Editing a minibinder against an Aureivirga heavy-metal-associated domain-containing protein

The target is a heavy-metal-associated domain-containing protein from Aureivirga.

Target sequence: MKIQYFFILIFASLFFSCQSKETKPKETIKTEKQQTGIVQKTYKLDQFKQSCCIKIVDYSLKKIDGLEKIEADVKNQTLSVWYDSSKCDEAKIQEAINKTPYKIVK

Starting binder sequence: SSSSEVDAEKVLELLKENPKELLKYIKENGIAEEVAKVLTPENAIELKKRVNKIKDEIPEEDLEVLDKLIDRVFDRDDS

The predicted pose of the binder on its target:
């Protein structure tokens, strides 16, 4: 029974439990580090003109897993977002914005 | 205004039924700080959403009351 530890349990039971069992720095990182997942988008938002608007979008969007940063500019009525595309996509960002009082305009 | 200066349940009821009257009530009674104490960030956001849909029906001074109310709600939670 113990020998199946080496071969079978590693593979069959948990497809990605290896990531929790393997050492995280196992690979020589740096060389295969892929930081291409961060996407920047800028949205124009209707009625996004006041300082309180910044607080609303910050509160509403901070819950999104994968959202790295937002930058609000009420003078230009824009909201810029930086997100990890491996964790969320633009549709998820836009859905969250649509739950705020502000509408994305083109 | 008797045992509790602002009734949170009544505020939330007005928010859902008639946000225009809620803002008028807040301004006329000078209770923005007390209302801000009973609002959650989520409810304040919902109020702004509802007001934005009928913005043309609301006096500008009442819209300013709302924006200041929102600031109070979010600034209160910072600590």
């Amino acid at each position: 029974m113990k020998i199946q530890y080496f071969f079978i349990l590693i593979f069959a039971s948990l497809f990605f439990s290896c990531q929790s069992k393997e050492t995280k720095p196992k690979e020589t990182i740096k060389t295969e580090k892929q930081q291409t997942g961060i996407v920047q988008k800028t949205y124009k938002l209707d009625q996004f003109k006041q300082s309180c608007c910044i607080k609303i979008v910050d509160y509403s969007l901070k819950k999104i897993d994968g959202l790295e940063k937002i930058e609000a500019d009420v003078k230009n009525q824009t909201l810029s977002v930086w997100y990890d595309s491996s964790k969320c996509d633009e549709a998820k960002i836009q859905e969250a914005i649509n739950k705020t009082p502000y509408k994305i305009v083109k | 205004s008797s045992s509790s200066e602002v009734d949170a349940e009544k505020v939330l009821e007005l928010l859902k039924e008639n946000p225009k009257e809620l803002l008028k009530y807040i301004k006329e009674n000078g209770i923005a700080e007390e209302v801000a104490k009973v609002l959650t960030p989520e409810n304040a956001i919902e109020l702004k959403k509802r007001v934005n849909k009928i913005k043309d029906e609301i006096p500008e001074e009442d819209l300013e009351v709302l924006d200041k109310l929102i600031d109070r709600v979010f600034d209160r939670d910072d600590s």

All structures and binding effects here are model predictions, so experiments might show something different.

The first design makes the edits L12I+K49S in the starting binder, and the predicted binding outcome is a wash. Binder position 12, in helix 1, has no lasting contact with the target as either residue. In helix 4, binder K49 hydrogen bonds to the backbone of target K99 and lies against target K99, T100 and P101, while the shorter serine reaches only P101. The lysine's extra contacts therefore seem dispensable. The starting binder remains the working design.

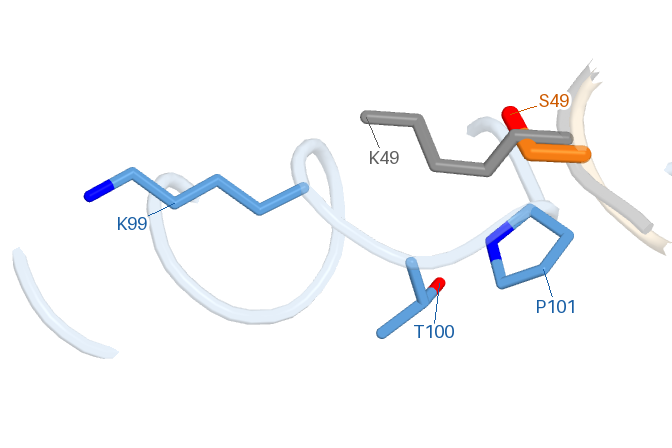
K49S beside target K99, T100 and P101, with the old side chain in gray, the new one in orange and target residues in blue. Throughout, dashed lines are the polar contacts of just the one model drawn; the description keeps to bonds found in a majority of the models.

Given K48L+K55R+D67Q, the model expects diminished binding. Binder K48 rests on target I56 and P101, but leucine keeps only P101. Binder D67, in helix 5, fits against target Q50 and C52, whereas glutamine just grazes Q50. Binder K55 sits near the like-charged target K49, and arginine makes no stable contact. The unedited binder N52 also loses its hold on target Q47 and the P101 backbone. This thinner interface probably explains the decline, though no single edit can be blamed, and none is kept.

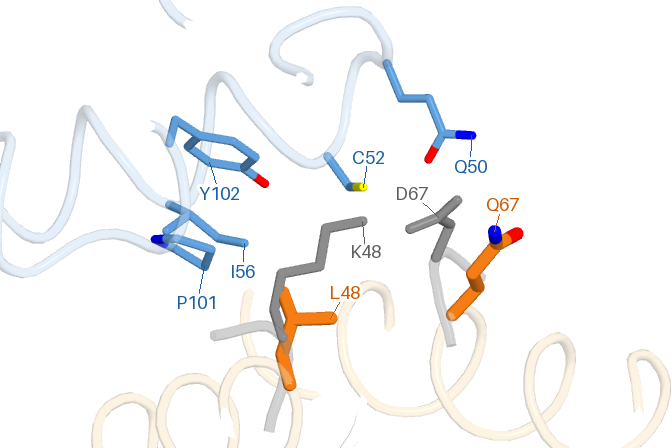
K48L and D67Q with target Q50, C52, I56, P101 and Y102.

With P41F+K49L, the predicted interaction is severely undermined. In the working design, binder P41 leans on target Y59, and binder K49 runs along target K99 to P101. The variant cannot be placed reliably on the target, so its contacts are unknown. Since serine is tolerated at position 49, losing the lysine is an unlikely cause by itself. The trouble may be leucine there, or a bulky ring replacing the compact proline. Both edits are dropped.

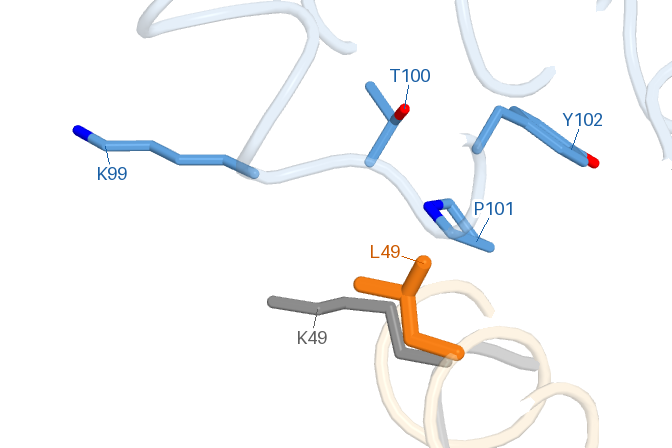
K49L laid onto the working design's pose, near target K99, T100, P101 and Y102.

K49W+F74Q yields a binder expected to grip the target far less firmly than the working design. Binder F74 covers target K55, I56 and Y59, a helical surface whose hydrocarbon portions suit an aromatic ring. Polar glutamine would plausibly cover it poorly, and tryptophan at binder position 49 might crowd the target around P101. No dependable bound arrangement emerges to distinguish these possibilities, and the working design stands.

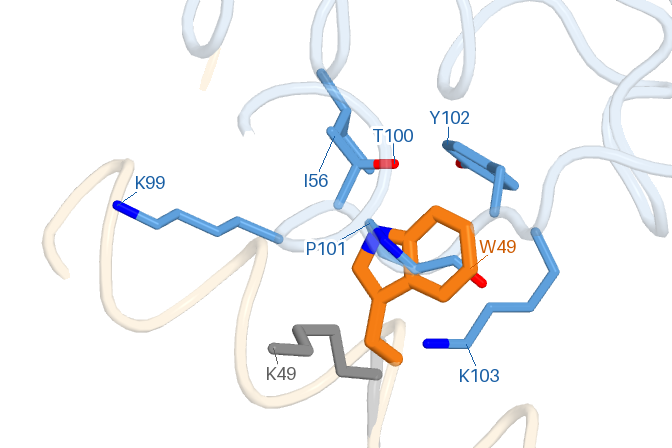
K49W superimposed on the working design's pose, with target I56 and K99 through K103.

For K49S+D71L, the computed effect on binding is favorable. Binder S49 again touches only target P101. Binder D71 forms a salt bridge with target K55, and leucine trades it for packing against target S51, C52 and K55. Elsewhere, binder K48 gains contact with target Y102, the backbone of binder L63 hydrogen bonds to target Q50, and binder D67 gains a hydrogen bond to the backbone of target S51.

Because K49S makes little difference alongside L12I, D71L is the likelier source of the gain, although it is never tested alone. An exposed salt bridge competes with water and often contributes little, while a well-fitted leucine buries nonpolar surface. Both edits enter the working design.

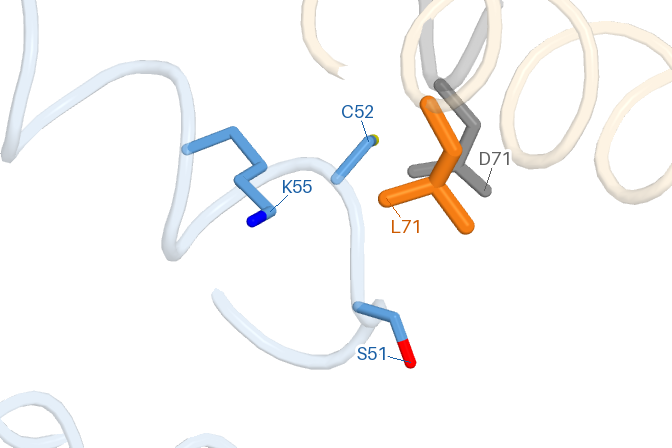
D71L beside target S51, C52 and K55.

The N52W+L63N variant is predicted to bind less tightly than this new working design. Binder N52 lies against target Q47, hydrogen bonds to it through its own backbone, and also hydrogen bonds to the backbone of target P101. Tryptophan retains only the packing on Q47. The backbone hydrogen bond from binder L63 to target Q50 fades to a glancing contact with asparagine, a reminder that side-chain edits can disturb main-chain interactions. The missing hydrogen bonds are a reasonable explanation, and neither edit is kept.

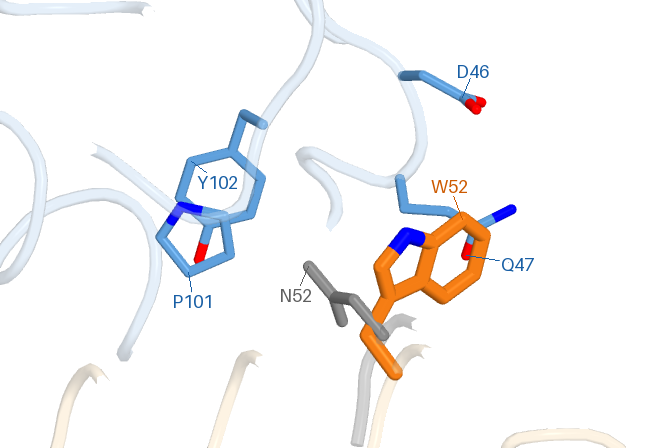
N52W with target D46, Q47, P101 and Y102.

The predicted binding outcome for N52D+D67N, against the working design, is a large loss. Binder D52 only brushes target Q47 and Y102. Asparagine can donate a hydrogen bond to a backbone carbonyl such as that of target P101, which charged aspartate cannot do despite its similar shape. Binder N67 preserves more: it still sits against target Q50 and C52 and bonds to the C52 backbone, though its bond to target S51 is no longer to the backbone. The contacts cast more suspicion on N52D without isolating it. Both edits are discarded.

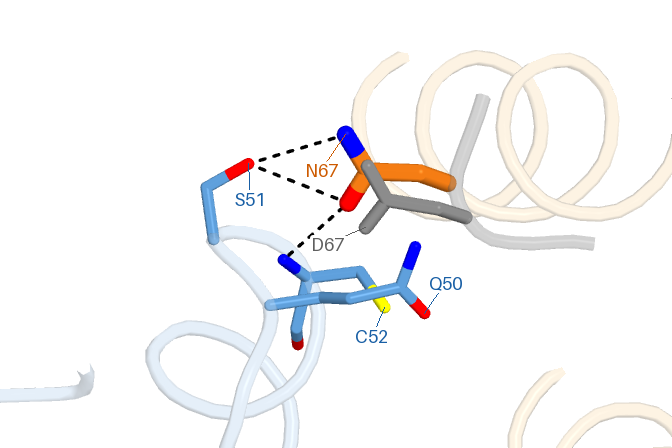
D67N beside target Q50, S51 and C52.

Given P41E+N52Y+I70Y, the model expects greatly diminished binding. In the working design, binder P41 meets target Y59, binder N52 bridges target Q47 and P101, and binder I70 nestles against target C52 and I56. The variant has no trustworthy bound structure. Tyrosines may be too large for these sites, and glutamate puts a charge where proline offers a nonpolar ring, but these are only inferences. The working design is unchanged.

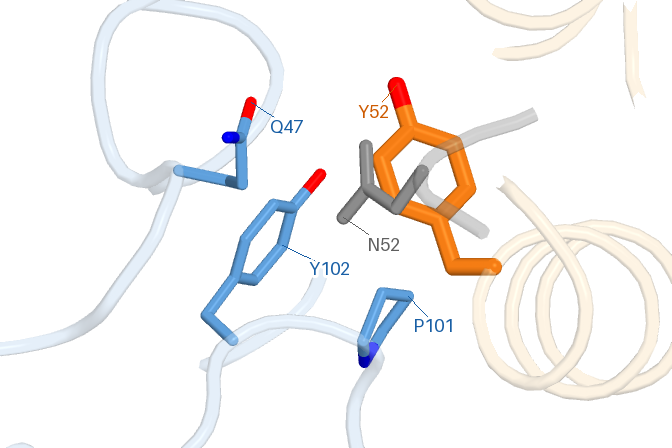
N52Y laid onto the working design's pose, near target Q47, P101 and Y102.

With E42R+F74Y, the modelled interaction is undermined. Binder E42 both touches and hydrogen bonds to target Y59, whereas arginine finds no consistent partner. Binder Y74 keeps the phenylalanine's contacts with target K55, I56 and Y59. Losing the glutamate, a good acceptor for a tyrosine hydroxyl, is the more visible cause, although the added hydroxyl at position 74 could carry its own cost. Neither edit goes forward.

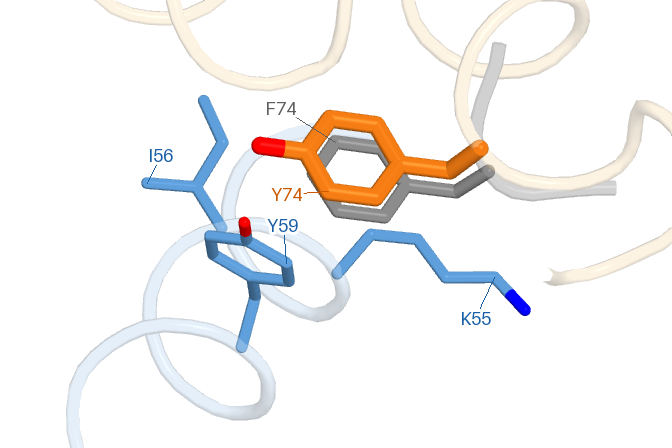
F74Y with target K55, I56 and Y59.

K48I+S49Y+D67S yields a binder predicted to hold the target far less firmly. In the working design, binder K48 hydrogen bonds to target Q50 and lies along target C52, I56, P101 and Y102. Isoleucine has neither lysine's reach nor its polar tip. Binder D67 bonds to the backbone of target S51 and C52 at the start of a helix, where exposed amide groups suit a carboxylate, and serine may be too short to substitute. Binder Y49 adds bulk beside target P101. The variant's placement is too uncertain to check these ideas, and the edits are set aside.

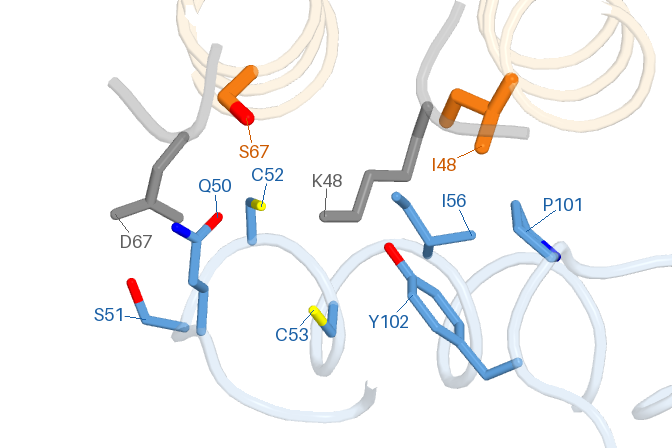
K48I and D67S superimposed on the working design's pose, with target Q50 through C53, I56, P101 and Y102.

For S4P+K16R+D77H, the predicted effect on binding is favorable. Binder position 4 lies in a loop, 16 in helix 1 and 77 in helix 5, and none holds a contact with the target before or after editing. The contacts do not explain the gain. All three edits join the working design.

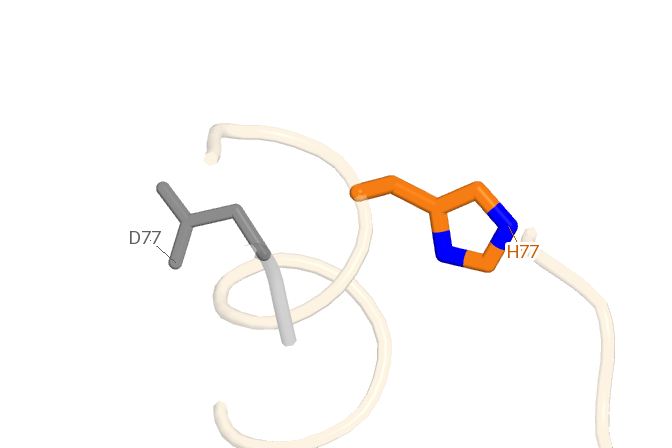
D77H with the old binder laid onto the new pose and no target residue close enough to draw.

The K55I+S79Q variant is expected to bind more tightly than the updated working design. Binder K55 by now rests against target Q47, and isoleucine does the same. Binder position 79, at the chain's end, stays clear of the interface, and binder N52 loses its backbone hydrogen bond to target Q47. No added contact accounts for the improvement. Removing a positive charge that sits near target K49 in the starting complex may help, but that is conjecture. Both edits are carried forward.

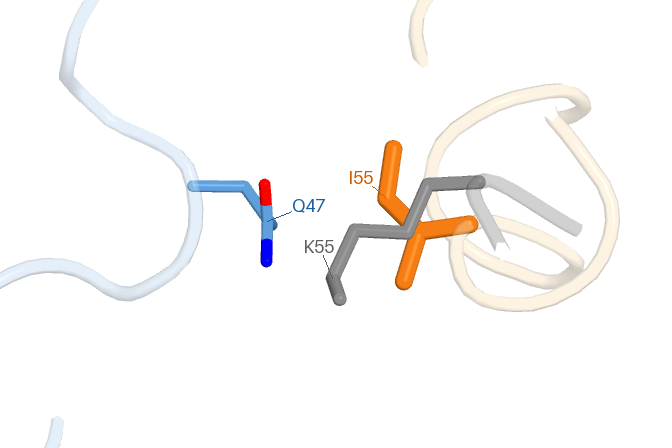
Binder edit K55I beside target Q47.

The computed binding outcome for S1G+K68R+R76K is a wash. Neither the binder's first residue nor its helix 5 positions 68 and 76 engage the target persistently in either version. The lysine and arginine exchanges also preserve charge, consistent with the lack of effect. The working design stays as it is.

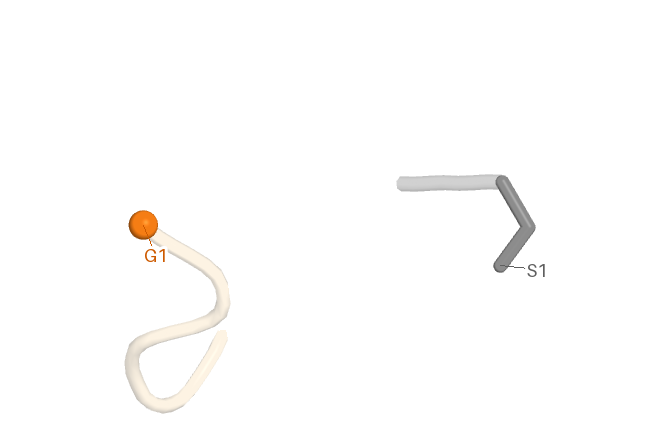
S1G with the old binder laid onto the new pose and no target residue within drawing range.

Given L12I+D56K, the model expects essentially unaltered binding. Neither binder position has a stable target contact before or after. Position 56 follows the contacting I55 in binder helix 4 yet appears to tolerate a charge reversal, plausibly because successive residues in a helix point in different directions. The edits are not adopted.

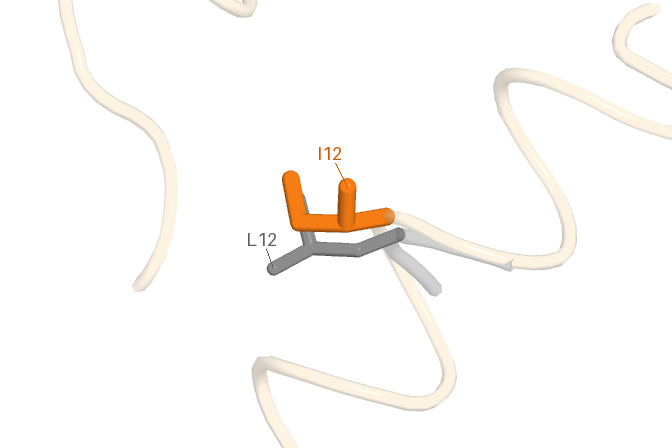
L12I, with no target residue near enough to show.

With S49A+D67S+F74L, the predicted interaction is badly weakened. Binder A49 still touches target P101, and binder L74 still meets target K55, I56 and Y59. Binder S67, however, keeps only its packing on target C52, giving up target Q50 and the hydrogen bonds to the S51 and C52 backbone. Binder L71 also slips off target S51. Loss of the aspartate's anchoring is the clearest explanation, although leucine may fill the phenylalanine's site less well even with the same neighbors. The working design is retained.

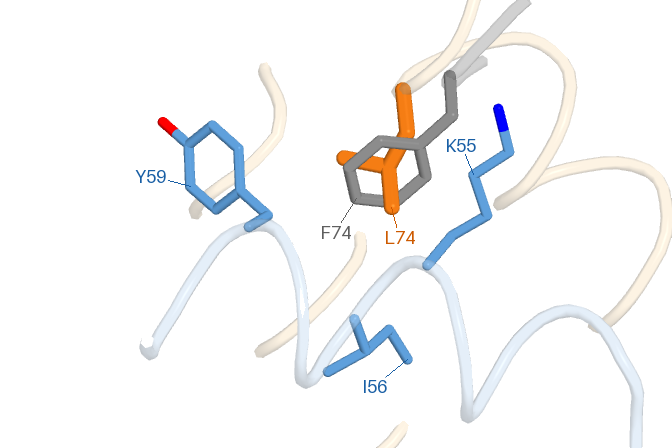
F74L with target K55, I56 and Y59.

E13A+I54V yields a binder modelled to grip about as firmly as the working design. The edits shorten side chains in binder helices 1 and 4, at positions that make no sustained contact with the target in either form. They are not carried forward.

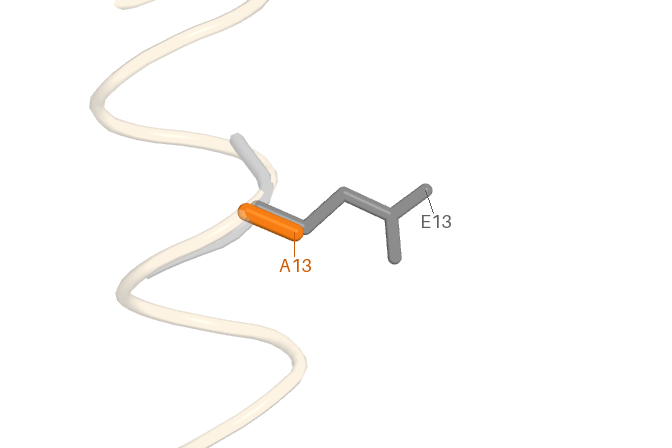
E13A, with no target residue close enough to appear.

For E13A+D78N, the expected effect on binding is neutral. Binder position 13 again stays out of the interface. Binder D78 only skims target K55, and asparagine lets that contact go, suggesting that this peripheral pairing of charges contributes little. Neither edit is kept.

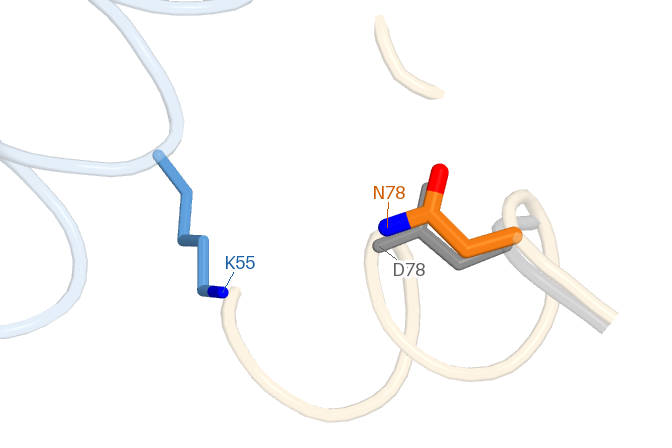
D78N with target K55.

The best design overall carries S4P+K16R+K49S+K55I+D71L+D77H+S79Q and is predicted to bind far better than the starting binder, with a confidently modelled interface.

Final binder sequence: SSSPEVDAEKVLELLRENPKELLKYIKENGIAEEVAKVLTPENAIELKSRVNKIIDEIPEEDLEVLDKLILRVFDRHDQ

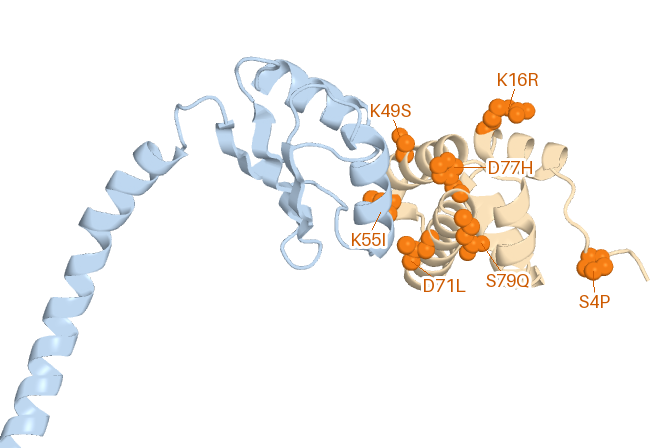
The whole final complex, with the target in pale blue, the binder in pale orange and side chains that differ from the start as orange spheres.

The predictions favor a binder whose helices 4 and 5 lay nonpolar side chains along the target helix spanning S51 to Y59. Binder I45, I70 and F74 gather around target I56, while binder P41, I45 and F74 meet target Y59. At binder position 71, leucine against target S51 and C52 appears preferable to a salt-bridging aspartate. A small serine suffices at binder position 49, and isoleucine suits position 55 beside target Q47.

Around that patch, the predictions favor precisely matched polar groups: binder D67 accepting hydrogen bonds from the backbone of target S51 and C52, binder N52 donating to the backbone of target P101, the long binder K48 reaching target Q50, and binder E42 pairing with target Y59. Every design that replaces one of these residues, or binder P41, I70 or F74, is predicted to bind worse, though always with other edits present. On that evidence, the changes to avoid are those that remove these hydrogen bonds, put polar groups into the nonpolar patch, or add large rings at binder positions 41, 49, 52 and 70.